The target was a DUF5689 domain-containing protein from Cesiribacter andamanensis. Its site consisted mainly of a loop, flanked by strand residues and an aspartate from a helix, and the binder was an antibody Fv.

Target sequence: MRLLYILLLFVGLACEENAMELPPLQATGQLQPLEASYFMYGTHVLNGENGELLYALQSTSLNLDTYIGKSVRISGTRISGYPVEGGPVYLEVTQVEMLNR

Starting heavy and light chains: VH: QVQLKQSGPGLVQPSQSLSITCTVSGFSLNYYGVHWVRQSPGKGLEWLGVIWYDGTTDYNTPFTSRLSINKDNSKSQVFFKMNSLQSNDTAIYYCARFRFTMQRTEAYWGQGTLVTVSA VL: DILLTQSPVILSVSPGERVSFSCRASQSIDGVLHWYQQRTNGSPRLLIKYASQSMDGIPSRFSGSGSGTDFTLSINSVESEDIADYYCQQVLGLPFTFGAGTKLELK

In silico complex, binder last:
């Protein structure tokens, strides 16, 4: 819920006319594998600090299994056609930065 | 390599409890859940329940009063306990790790534990 | 719960023949259905995911089709190693449910 607000605001802020190329969407959280769920897309999820589901994730360029259980900042783009009813926003992840804490 | 290895008794008397330990390797119970499915001549394959990575559980409705699934993440062990067994609980009991999205579909099964409830 | 009805109970065929396995769902499950092979004394082996997509390493003679409520697994030329029980499974929601299976045997 809270991240959807942040994502929408972030996406809105990234749409500047005549600016340099728009930055990827960014989010922070805990990266976890996606097992069985009511939605049928993604390989991993990003969860917020309270365990809330933020995003479904995949990556064609990175091996997200290497980040399981890590606090991360991800960069990616929305995958078109999602969310389908009841599921989260779906991201193609292009960068992962582990957070040092 | 993902592996699930099962132990536990094969013969159980009526009204007694069944305990099976599933020991996993190649993945961490901190991040993956473990499902339980049994296979009997009368009802075939029947999903019983799951313990999720965070320790929460879901049980199939007929079993909610007598099934308990627990784990010890540091030992890579999941503990299945079912009380009040009757003869129709005779089955092969499996633990499994499932991932069932379009982009990642995997099913790793234990070897099964044959449980016979004597008449 | 979503009921899966498999038919027939037994398929008896000669090597090289084409066979089809039927699975019907009591309600639409879109394409969220998996097919398993189980050999004697073995654990279930996932063959086909999401109705029609073959798992890695599955021989090309196996294929799946269907959506909604009616699903089919096919073997286009049966080999002796295909003798097994075959099960469908829906994973649209908990509890996961399975069909009762179809036994494939040679004449």
């Amino acid at each position: 819920m809270r991240l959807l607000y942040i994502l929408l605001l972030f996406v809105g802020l990234a749409c500047e006319e005549n600016a340099m190329e728009l930055p990827p969407l960014q989010a922070t959280g805990q990266l976890q594998p996606l097992e069985a769920s009511y939605f049928m897309y993604g390989t991993h999820v990003l969860n917020g600090e309270n365990g809330e589901l933020l995003y479904a994730l995949q990556s064609t360029s990175l091996n997200l299994d290497t980040y399981i259980g890590k606090s991360v900042r991800i960069s990616g783009t929305r995958i078109s056609g999602y969310p389908v009813e009841g599921g989260p926003v779906y991201l193609e992840v292009t960068q992962v930065e582990m957070l040092n804490r | 390599q993902v592996q699930l290895k099962q132990s536990g008794p094969g013969l159980v008397q009526p009204s007694q409890s069944l305990s099976i330990t599933c020991t996993v390797s190649g993945f961490s119970l901190n991040y993956y859940g473990v499902h339980w499915v049994r296979q009997s001549p009368g009802k075939g394959l029947e999903w019983l329940g799951v313990i999720w990575y965070d320790g929460t559980t879901d049980y199939n409705t007929p079993f909610t009063s007598r099934l308990s699934i627990n784990k010890d993440n540091s030992k890579s062990q999941v503990f299945f306990k079912m009380n009040s067994l009757q003869s129709n609980d005779t089955a092969i009991y499996y633990c499994a790790r499932f991932r069932f999205t379009m982009q990642r579909t995997e099913a790793y099964w234990g070897q099964g534990t044959l449980v016979t409830v004597s008449a | 719960d979503i009921l899966l009805t498999q038919s027939p109970v037994i398929l008896s065929v000669s090597p090289g023949e084409r066979v089809s396995f039927s699975c019907r769902a009591s309600q639409s499950i879109d394409g969220v259905l998996h097919w398993y092979q189980q050999r004697t004394n073995g654990s279930p082996r996932l063959l086909i995911k999401y109705a029609s997509q073959s798992m890695d390493g599955i021989p090309s003679r196996f294929s799946g089709s269907g959506s909604g409520t009616d699903f089919t697994l096919s073997i286009n030329s049966v080999e002796s190693e295909d003798i097994a029980d075959y099960y469908c499974q829906q994973v649209l929601g908990l509890p996961f449910t399975f069909g009762a299976g179809t036994k494939l045997e040679l004449k």

All structures and binding outcomes described here were computational predictions, and none came from an assay. Residues were numbered sequentially along each chain, not by an antibody scheme.

In the starting design, the first running best, heavy CDR3 lay along target residues Leu34 to Thr43 and hydrogen-bonded to their backbone. Heavy CDR1 covered target Pro33 and Glu35, while the light chain met target Met40.

With lysine in place of heavy Arg104 and asparagine in place of light Val32, predicted binding was far weaker than for the running best. The arginine, in CDR3, had rested on target Thr43 and formed a salt bridge with target Asp65, and the valine, in CDR1, had touched target Met40. The variant could not be placed reliably. Lysine kept the charge but lacked arginine's broad, flat head, and asparagine was a polar neighbour for methionine, so either swap could have been costly.

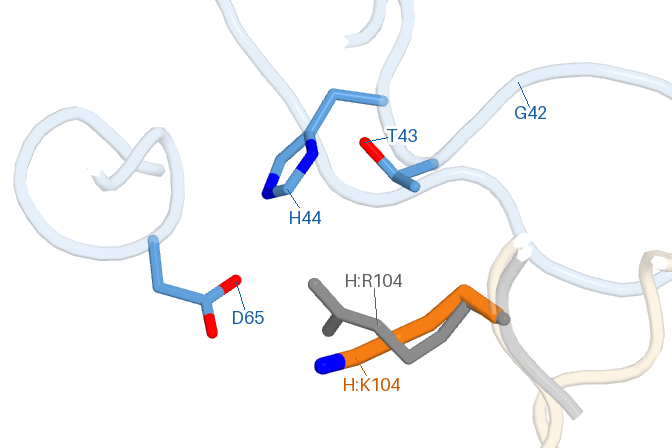
Lysine (orange) in place of heavy Arg104 (gray), with target Thr43, His44 and Asp65 in blue. Only one of the repeated predictions is pictured each time, with dashes for its possible hydrogen bonds; some don't hold up in repeat predictions, and the text doesn't count them.

The thing to know about lysine in place of heavy Arg99 and isoleucine in place of light Tyr50 was that together they greatly weakened the modelled interaction. Heavy Arg99 had hydrogen-bonded to the backbone of target Leu34 and Thr43, and light Tyr50, in CDR2, had lain against target Met40. No dependable pose emerged, but lysine may have been unable to span both backbone sites, and isoleucine offered the methionine no aromatic face.

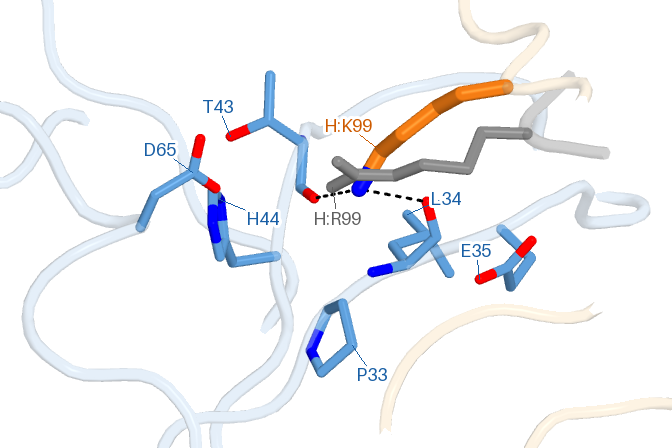
Lysine in place of heavy Arg99, with target Leu34, Glu35, Thr43 and Asp65.

Under glutamine in place of heavy Arg99 and valine in place of heavy Thr101, computed affinity went down sharply. The threonine had nestled among target Leu34, Met40 and Tyr41 and hydrogen-bonded to the backbone of target Gly42. Valine matched its shape without the hydroxyl, while glutamine lacked the arginine's charge and reach. Lost backbone bonds were a plausible cause, although the new geometry was uncertain.

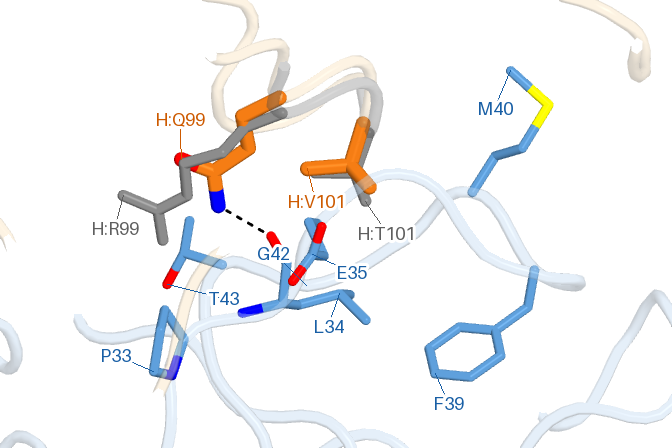
Valine in place of heavy Thr101 and glutamine in place of heavy Arg99, with target Leu34, Met40, Gly42 and Thr43.

In the variant with isoleucine in place of heavy Phe100 and phenylalanine in place of light Tyr50, the predicted interaction was strengthened. Heavy Phe100 had only grazed the target, whereas the isoleucine sat against target Ala36 and made a backbone-to-backbone hydrogen bond with target Glu35. Light Phe50 kept a ring on target Met40, suggesting that the tyrosine hydroxyl was dispensable. Heavy Arg99 also gained a salt bridge with target Asp65, though light Val32 lost its contact with the methionine. Heavy CDR3 may have seated better, but neither swap was tested alone. Both were carried forward.

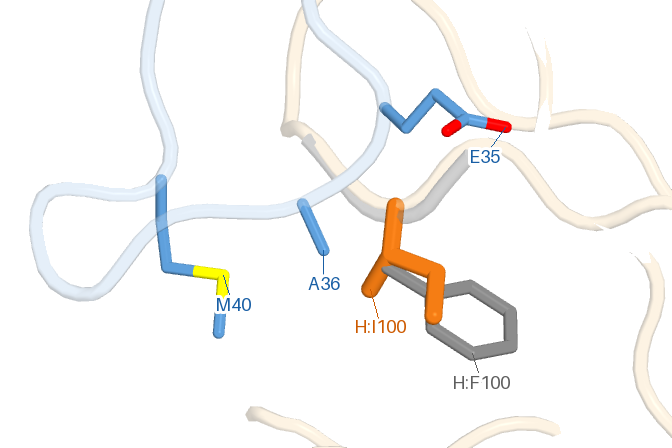
Isoleucine in place of heavy Phe100, with target Glu35, Ala36 and Met40.

Glutamate in place of both heavy Tyr31 and light Val91 amounted to a large downgrade in expected binding. The tyrosine, in CDR1, had spread over target Gln32, Pro33, Ile68 and Gly69, and the valine, in light CDR3, had brushed target Met40. Both swaps brought charge to largely nonpolar surfaces, probably at a cost in desolvation, though there was no reliable structure to confirm it.

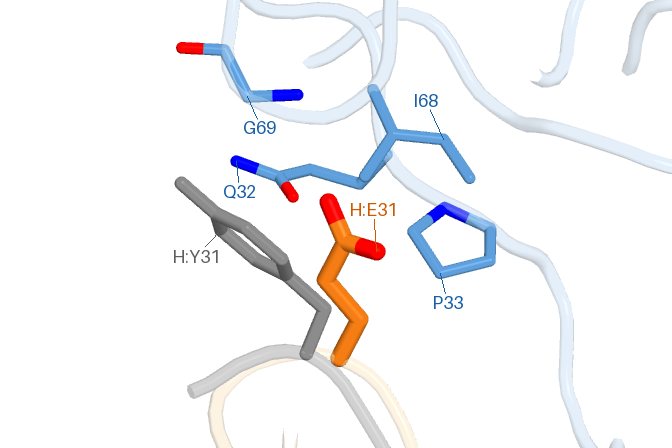
Glutamate in place of heavy Tyr31, overlaid on the earlier design's pose, with target Gln32, Pro33, Ile68 and Gly69.

Following the introduction of histidine in place of heavy Ile100 and tyrosine in place of heavy Gln103, the antibody was predicted to bind far more weakly. The glutamine had hydrogen-bonded to the backbone of target Gly42 while touching target Tyr41 and Tyr90. With the pose unresolved, one could only infer that a rigid ring fitted poorly there, or that histidine disturbed the isoleucine's former contacts with target Glu35 and Ala36.

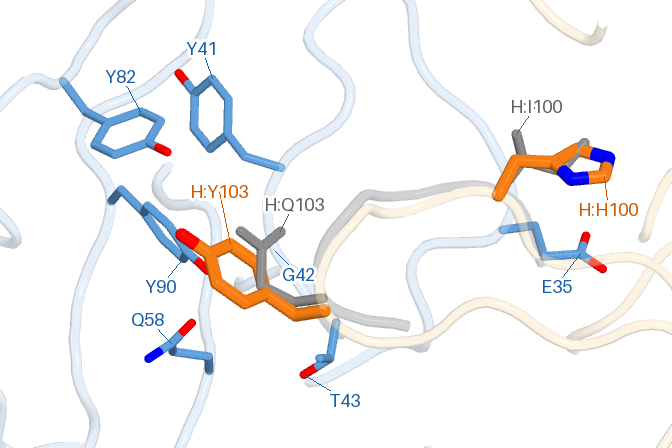
Tyrosine in place of heavy Gln103 and histidine in place of heavy Ile100, overlaid on the earlier design's pose, with target Glu35, Tyr41, Gly42 and Tyr90.

With tryptophan in place of heavy Arg104 and isoleucine in place of light Phe50, modelled binding was much weaker than for the running best. Tryptophan could not replace the salt bridge to target Asp65, and isoleucine removed the ring beside target Met40. Either loss might have explained why no convincing complex formed.

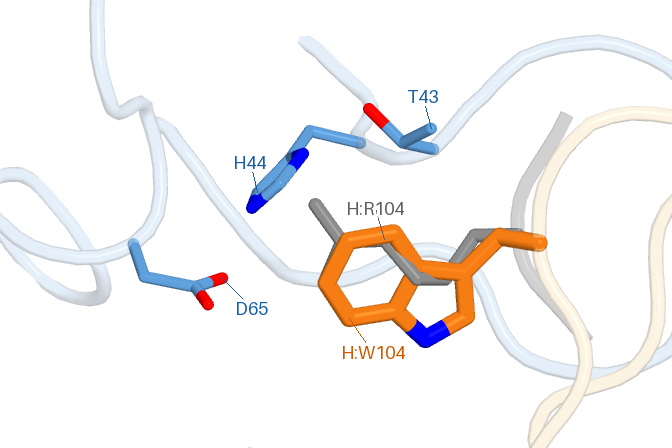
Tryptophan in place of heavy Arg104, with target Thr43, His44 and Asp65.

The point about glutamate in place of heavy Tyr31 and glutamine in place of heavy Arg104 was that the pair severely weakened the computed interaction. One swap took the ring off target Pro33 and Ile68, and the other took a positive partner from target Asp65. The new contacts were unknown, but the antibody had plausibly lost two separate footholds.

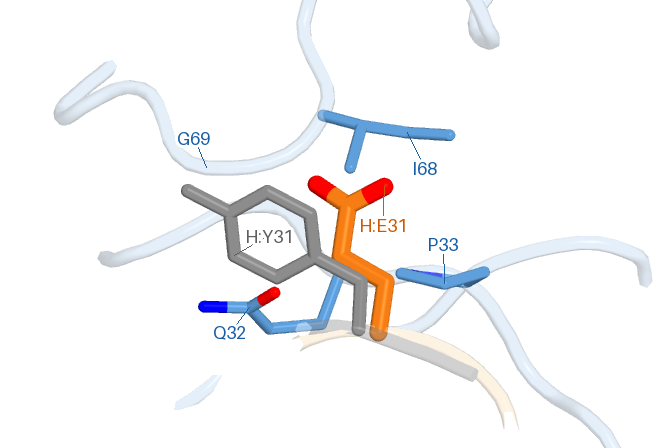
Glutamate in place of heavy Tyr31, set onto the earlier design's pose, with target Pro33, Ile68 and Gly69.

Under isoleucine in place of both light Phe50 and light Val91, predicted affinity fell steeply. Both residues had faced target Met40, the ring closely and the valine only marginally. The variant had no trustworthy pose, yet the outcome suggested that hydrophobicity alone was insufficient here. Methionine sulfur interacts favorably with aromatic rings, and added bulk at light position 91 might also have crowded it.

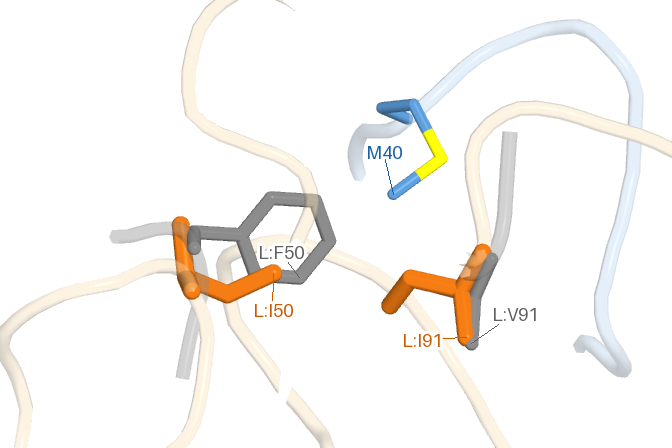
Isoleucine in place of light Phe50 and light Val91, with target Met40.

In the variant with asparagine in place of heavy Tyr53 and serine in place of heavy Thr101, the modelled interaction was strengthened. Serine no longer reached target Leu34, but it kept the hydrogen bond to the Gly42 backbone and the contacts with Met40 and Tyr41. Heavy position 53, in CDR2, made no lasting contact before or after. The contacts did not explain the gain, although they suggested that threonine's methyl group was expendable. Both swaps entered the running best.

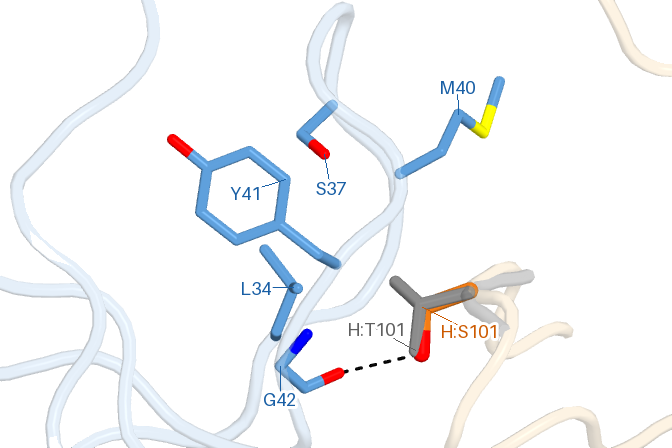
Serine in place of heavy Thr101, with target Leu34, Met40, Tyr41 and Gly42.

Leucine in place of heavy Phe98 and alanine in place of heavy Ser101 made for a major downgrade in predicted binding. The phenylalanine had only skimmed target Glu35, though it may have supported the shape of CDR3. Alanine removed the hydroxyl that had bonded to target Gly42. This echoed the earlier valine, but a second swap and an uncertain pose left the cause open.

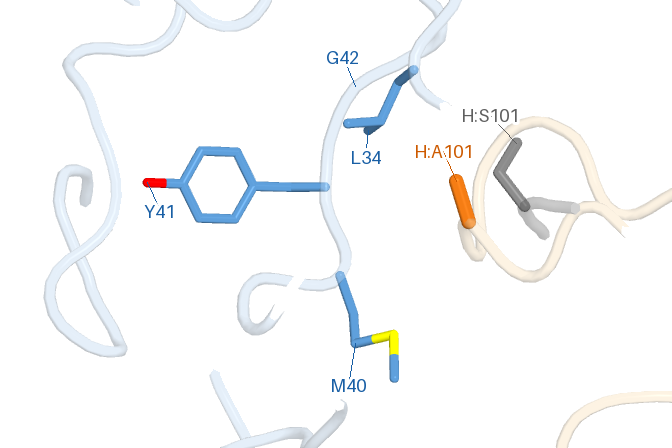
Alanine in place of heavy Ser101, with target Met40, Tyr41 and Gly42.

Following the introduction of phenylalanine in place of both heavy Trp52 and heavy Ile100, the antibody was expected to bind about as strongly as before. The tryptophan, in CDR2, had made glancing contact with target Glu35 and Ala36, and its replacement made no steady contact. The restored heavy Phe100 lacked the backbone bond to target Glu35, and heavy Arg99 lost its salt bridge to target Asp65. Those bonds were perhaps less important than they looked. Neither swap was kept.

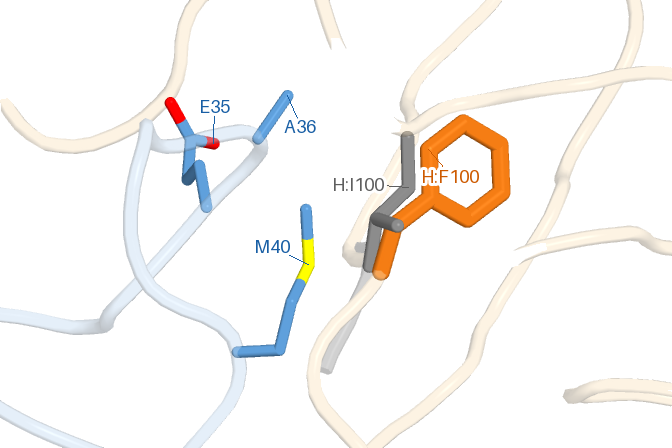
Phenylalanine in place of heavy Ile100, with target Glu35, Ala36 and Met40.

With aspartate in place of heavy Tyr31 and glycine in place of heavy Ser101, computed binding was far weaker than for the running best. A short acid seemed a poor cover for target Pro33, Ile68 and Gly69. Glycine gave up the hydroxyl bond to target Gly42 and may have loosened CDR3. No clear binding mode was found.

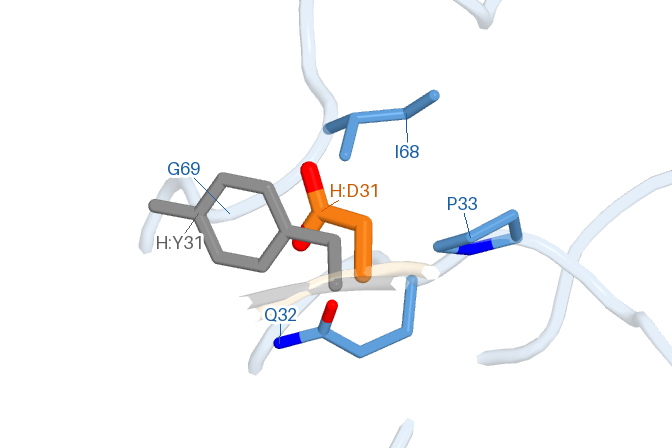
Aspartate in place of heavy Tyr31, overlaid on the earlier design's pose, with target Pro33, Ile68 and Gly69.

The thing to know about tryptophan in place of heavy Arg99 and leucine in place of heavy Ile100 was that they greatly weakened the predicted interaction. The arginine had linked the backbone of target Leu34 and Thr43 with the charge of Asp65, a role that an indole was unlikely to fill. Leucine was the milder change, but without a credible pose it was unclear whether the isoleucine's contacts with target Glu35 and Met40 survived.

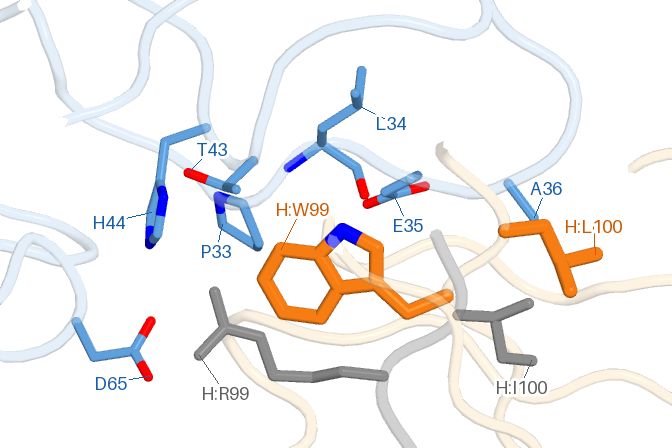
Tryptophan in place of heavy Arg99 and leucine in place of heavy Ile100, with target Leu34, Glu35, Thr43 and Asp65.

Under isoleucine in place of heavy Tyr31 and phenylalanine in place of heavy Gln103, modelled affinity dropped a long way. Isoleucine still touched target Pro33 and Ile68 but missed Gly69. Phenylalanine lay against target Tyr41, Gly42 and Tyr90 without the glutamine's hydrogen bond to the Gly42 backbone. Heavy Ser101 gained contact with target Leu34 and traded its packing against Met40 for a bond to that residue's backbone. The new contacts apparently did not repay the losses.

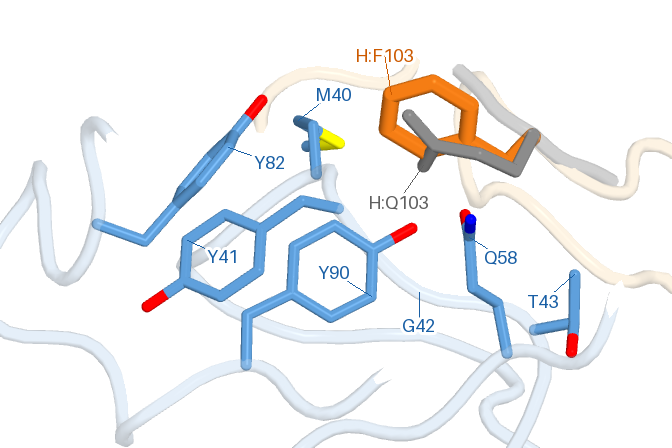
Phenylalanine in place of heavy Gln103, with target Tyr41, Gly42 and Tyr90.

In the variant with lysine in place of heavy Trp52 and tryptophan in place of heavy Arg99, the computed interaction was severely weakened. The lysine scarcely reached target Glu35. The new tryptophan leaned on target Pro33 and Thr43 but made none of the arginine's polar bonds. Target Glu35 also lost its contact with heavy Tyr32 and its hydrogen bonds to the backbone of heavy Gly33 and Ile100, as though the bulky ring had displaced the target loop.

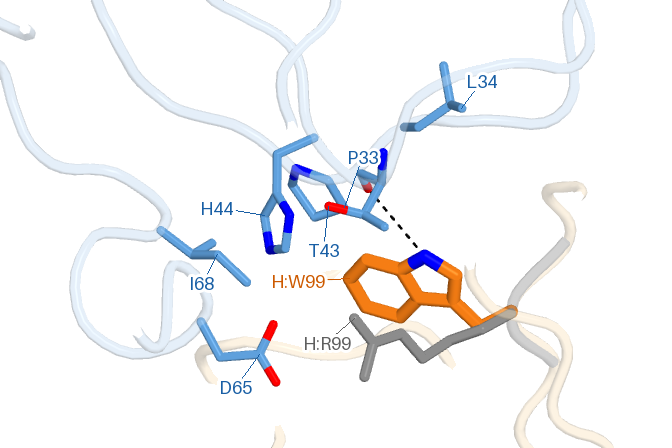
Tryptophan in place of heavy Arg99, with the old binder overlaid on the new pose and target Pro33, Leu34, Thr43 and Asp65 drawn.

Arginine in place of heavy Trp52 and phenylalanine in place of heavy Ile100 amounted to an upgrade in predicted binding. Where tryptophan had hardly engaged, arginine formed a salt bridge with target Glu35, hydrogen-bonded to Ser37 and lay against Tyr38. Heavy Phe100 rested on target Ala36, giving up the isoleucine's contacts with Glu35 and Met40. Heavy His35 gained a hydrogen bond to target Glu35, and light Leu94 and Phe96 met target Ser37 and Ala36, respectively. In exchange, heavy Tyr32 and Gly33 released target Glu35, and heavy Arg99 lost its bond to target Leu34. The earlier variant with phenylalanine at both positions differed only at heavy 52 and had been neutral, which pointed to the arginine as the source of the gain. Both swaps were kept.

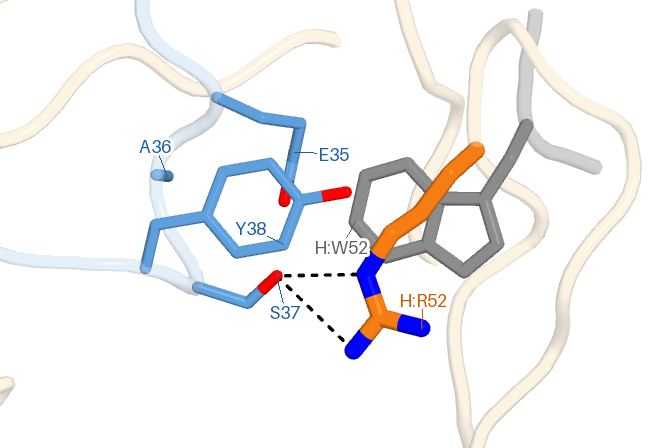
Arginine in place of heavy Trp52, with target Glu35, Ala36, Ser37 and Tyr38.

This variant was the overall best, with a confidently modelled interface and far stronger predicted binding than the start. It carried heavy Arg52, Asn53 and Ser101 and light Phe50, while heavy position 100 had returned to its original phenylalanine.

Final heavy and light chains: VH: QVQLKQSGPGLVQPSQSLSITCTVSGFSLNYYGVHWVRQSPGKGLEWLGVIRNDGTTDYNTPFTSRLSINKDNSKSQVFFKMNSLQSNDTAIYYCARFRFSMQRTEAYWGQGTLVTVSA VL: DILLTQSPVILSVSPGERVSFSCRASQSIDGVLHWYQQRTNGSPRLLIKFASQSMDGIPSRFSGSGSGTDFTLSINSVESEDIADYYCQQVLGLPFTFGAGTKLELK

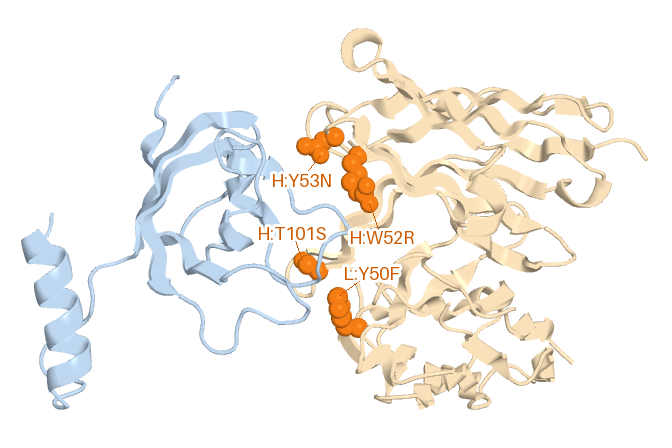
The whole final complex, with the target in pale blue, the binder in pale orange and side chains that differed from the start as orange spheres.

The predictions favored a binder that met the target's backbone and acids with well-placed polar groups. Arginine suited heavy 52, facing target Glu35, heavy 99, on the backbone of target Thr43, and heavy 104, facing target Asp65. A small hydroxyl side chain at heavy 101 and glutamine at heavy 103 held the backbone of target Gly42, and heavy Met102 paired backbone to backbone with target Met40. Aromatic rings were favored on the flanks, at heavy 31 over target Pro33 and Ile68 and at light 50 against target Met40. Heavy 100 accommodated either isoleucine or phenylalanine.

Because swaps came in pairs, the warnings rested on recurring patterns. The predictions disfavored replacing heavy Arg99 or Arg104, even with lysine, removing the hydroxyl at heavy 101, putting a ring at heavy 103, and trading the flanking rings for an acid at heavy 31 or for isoleucine there or at light 50.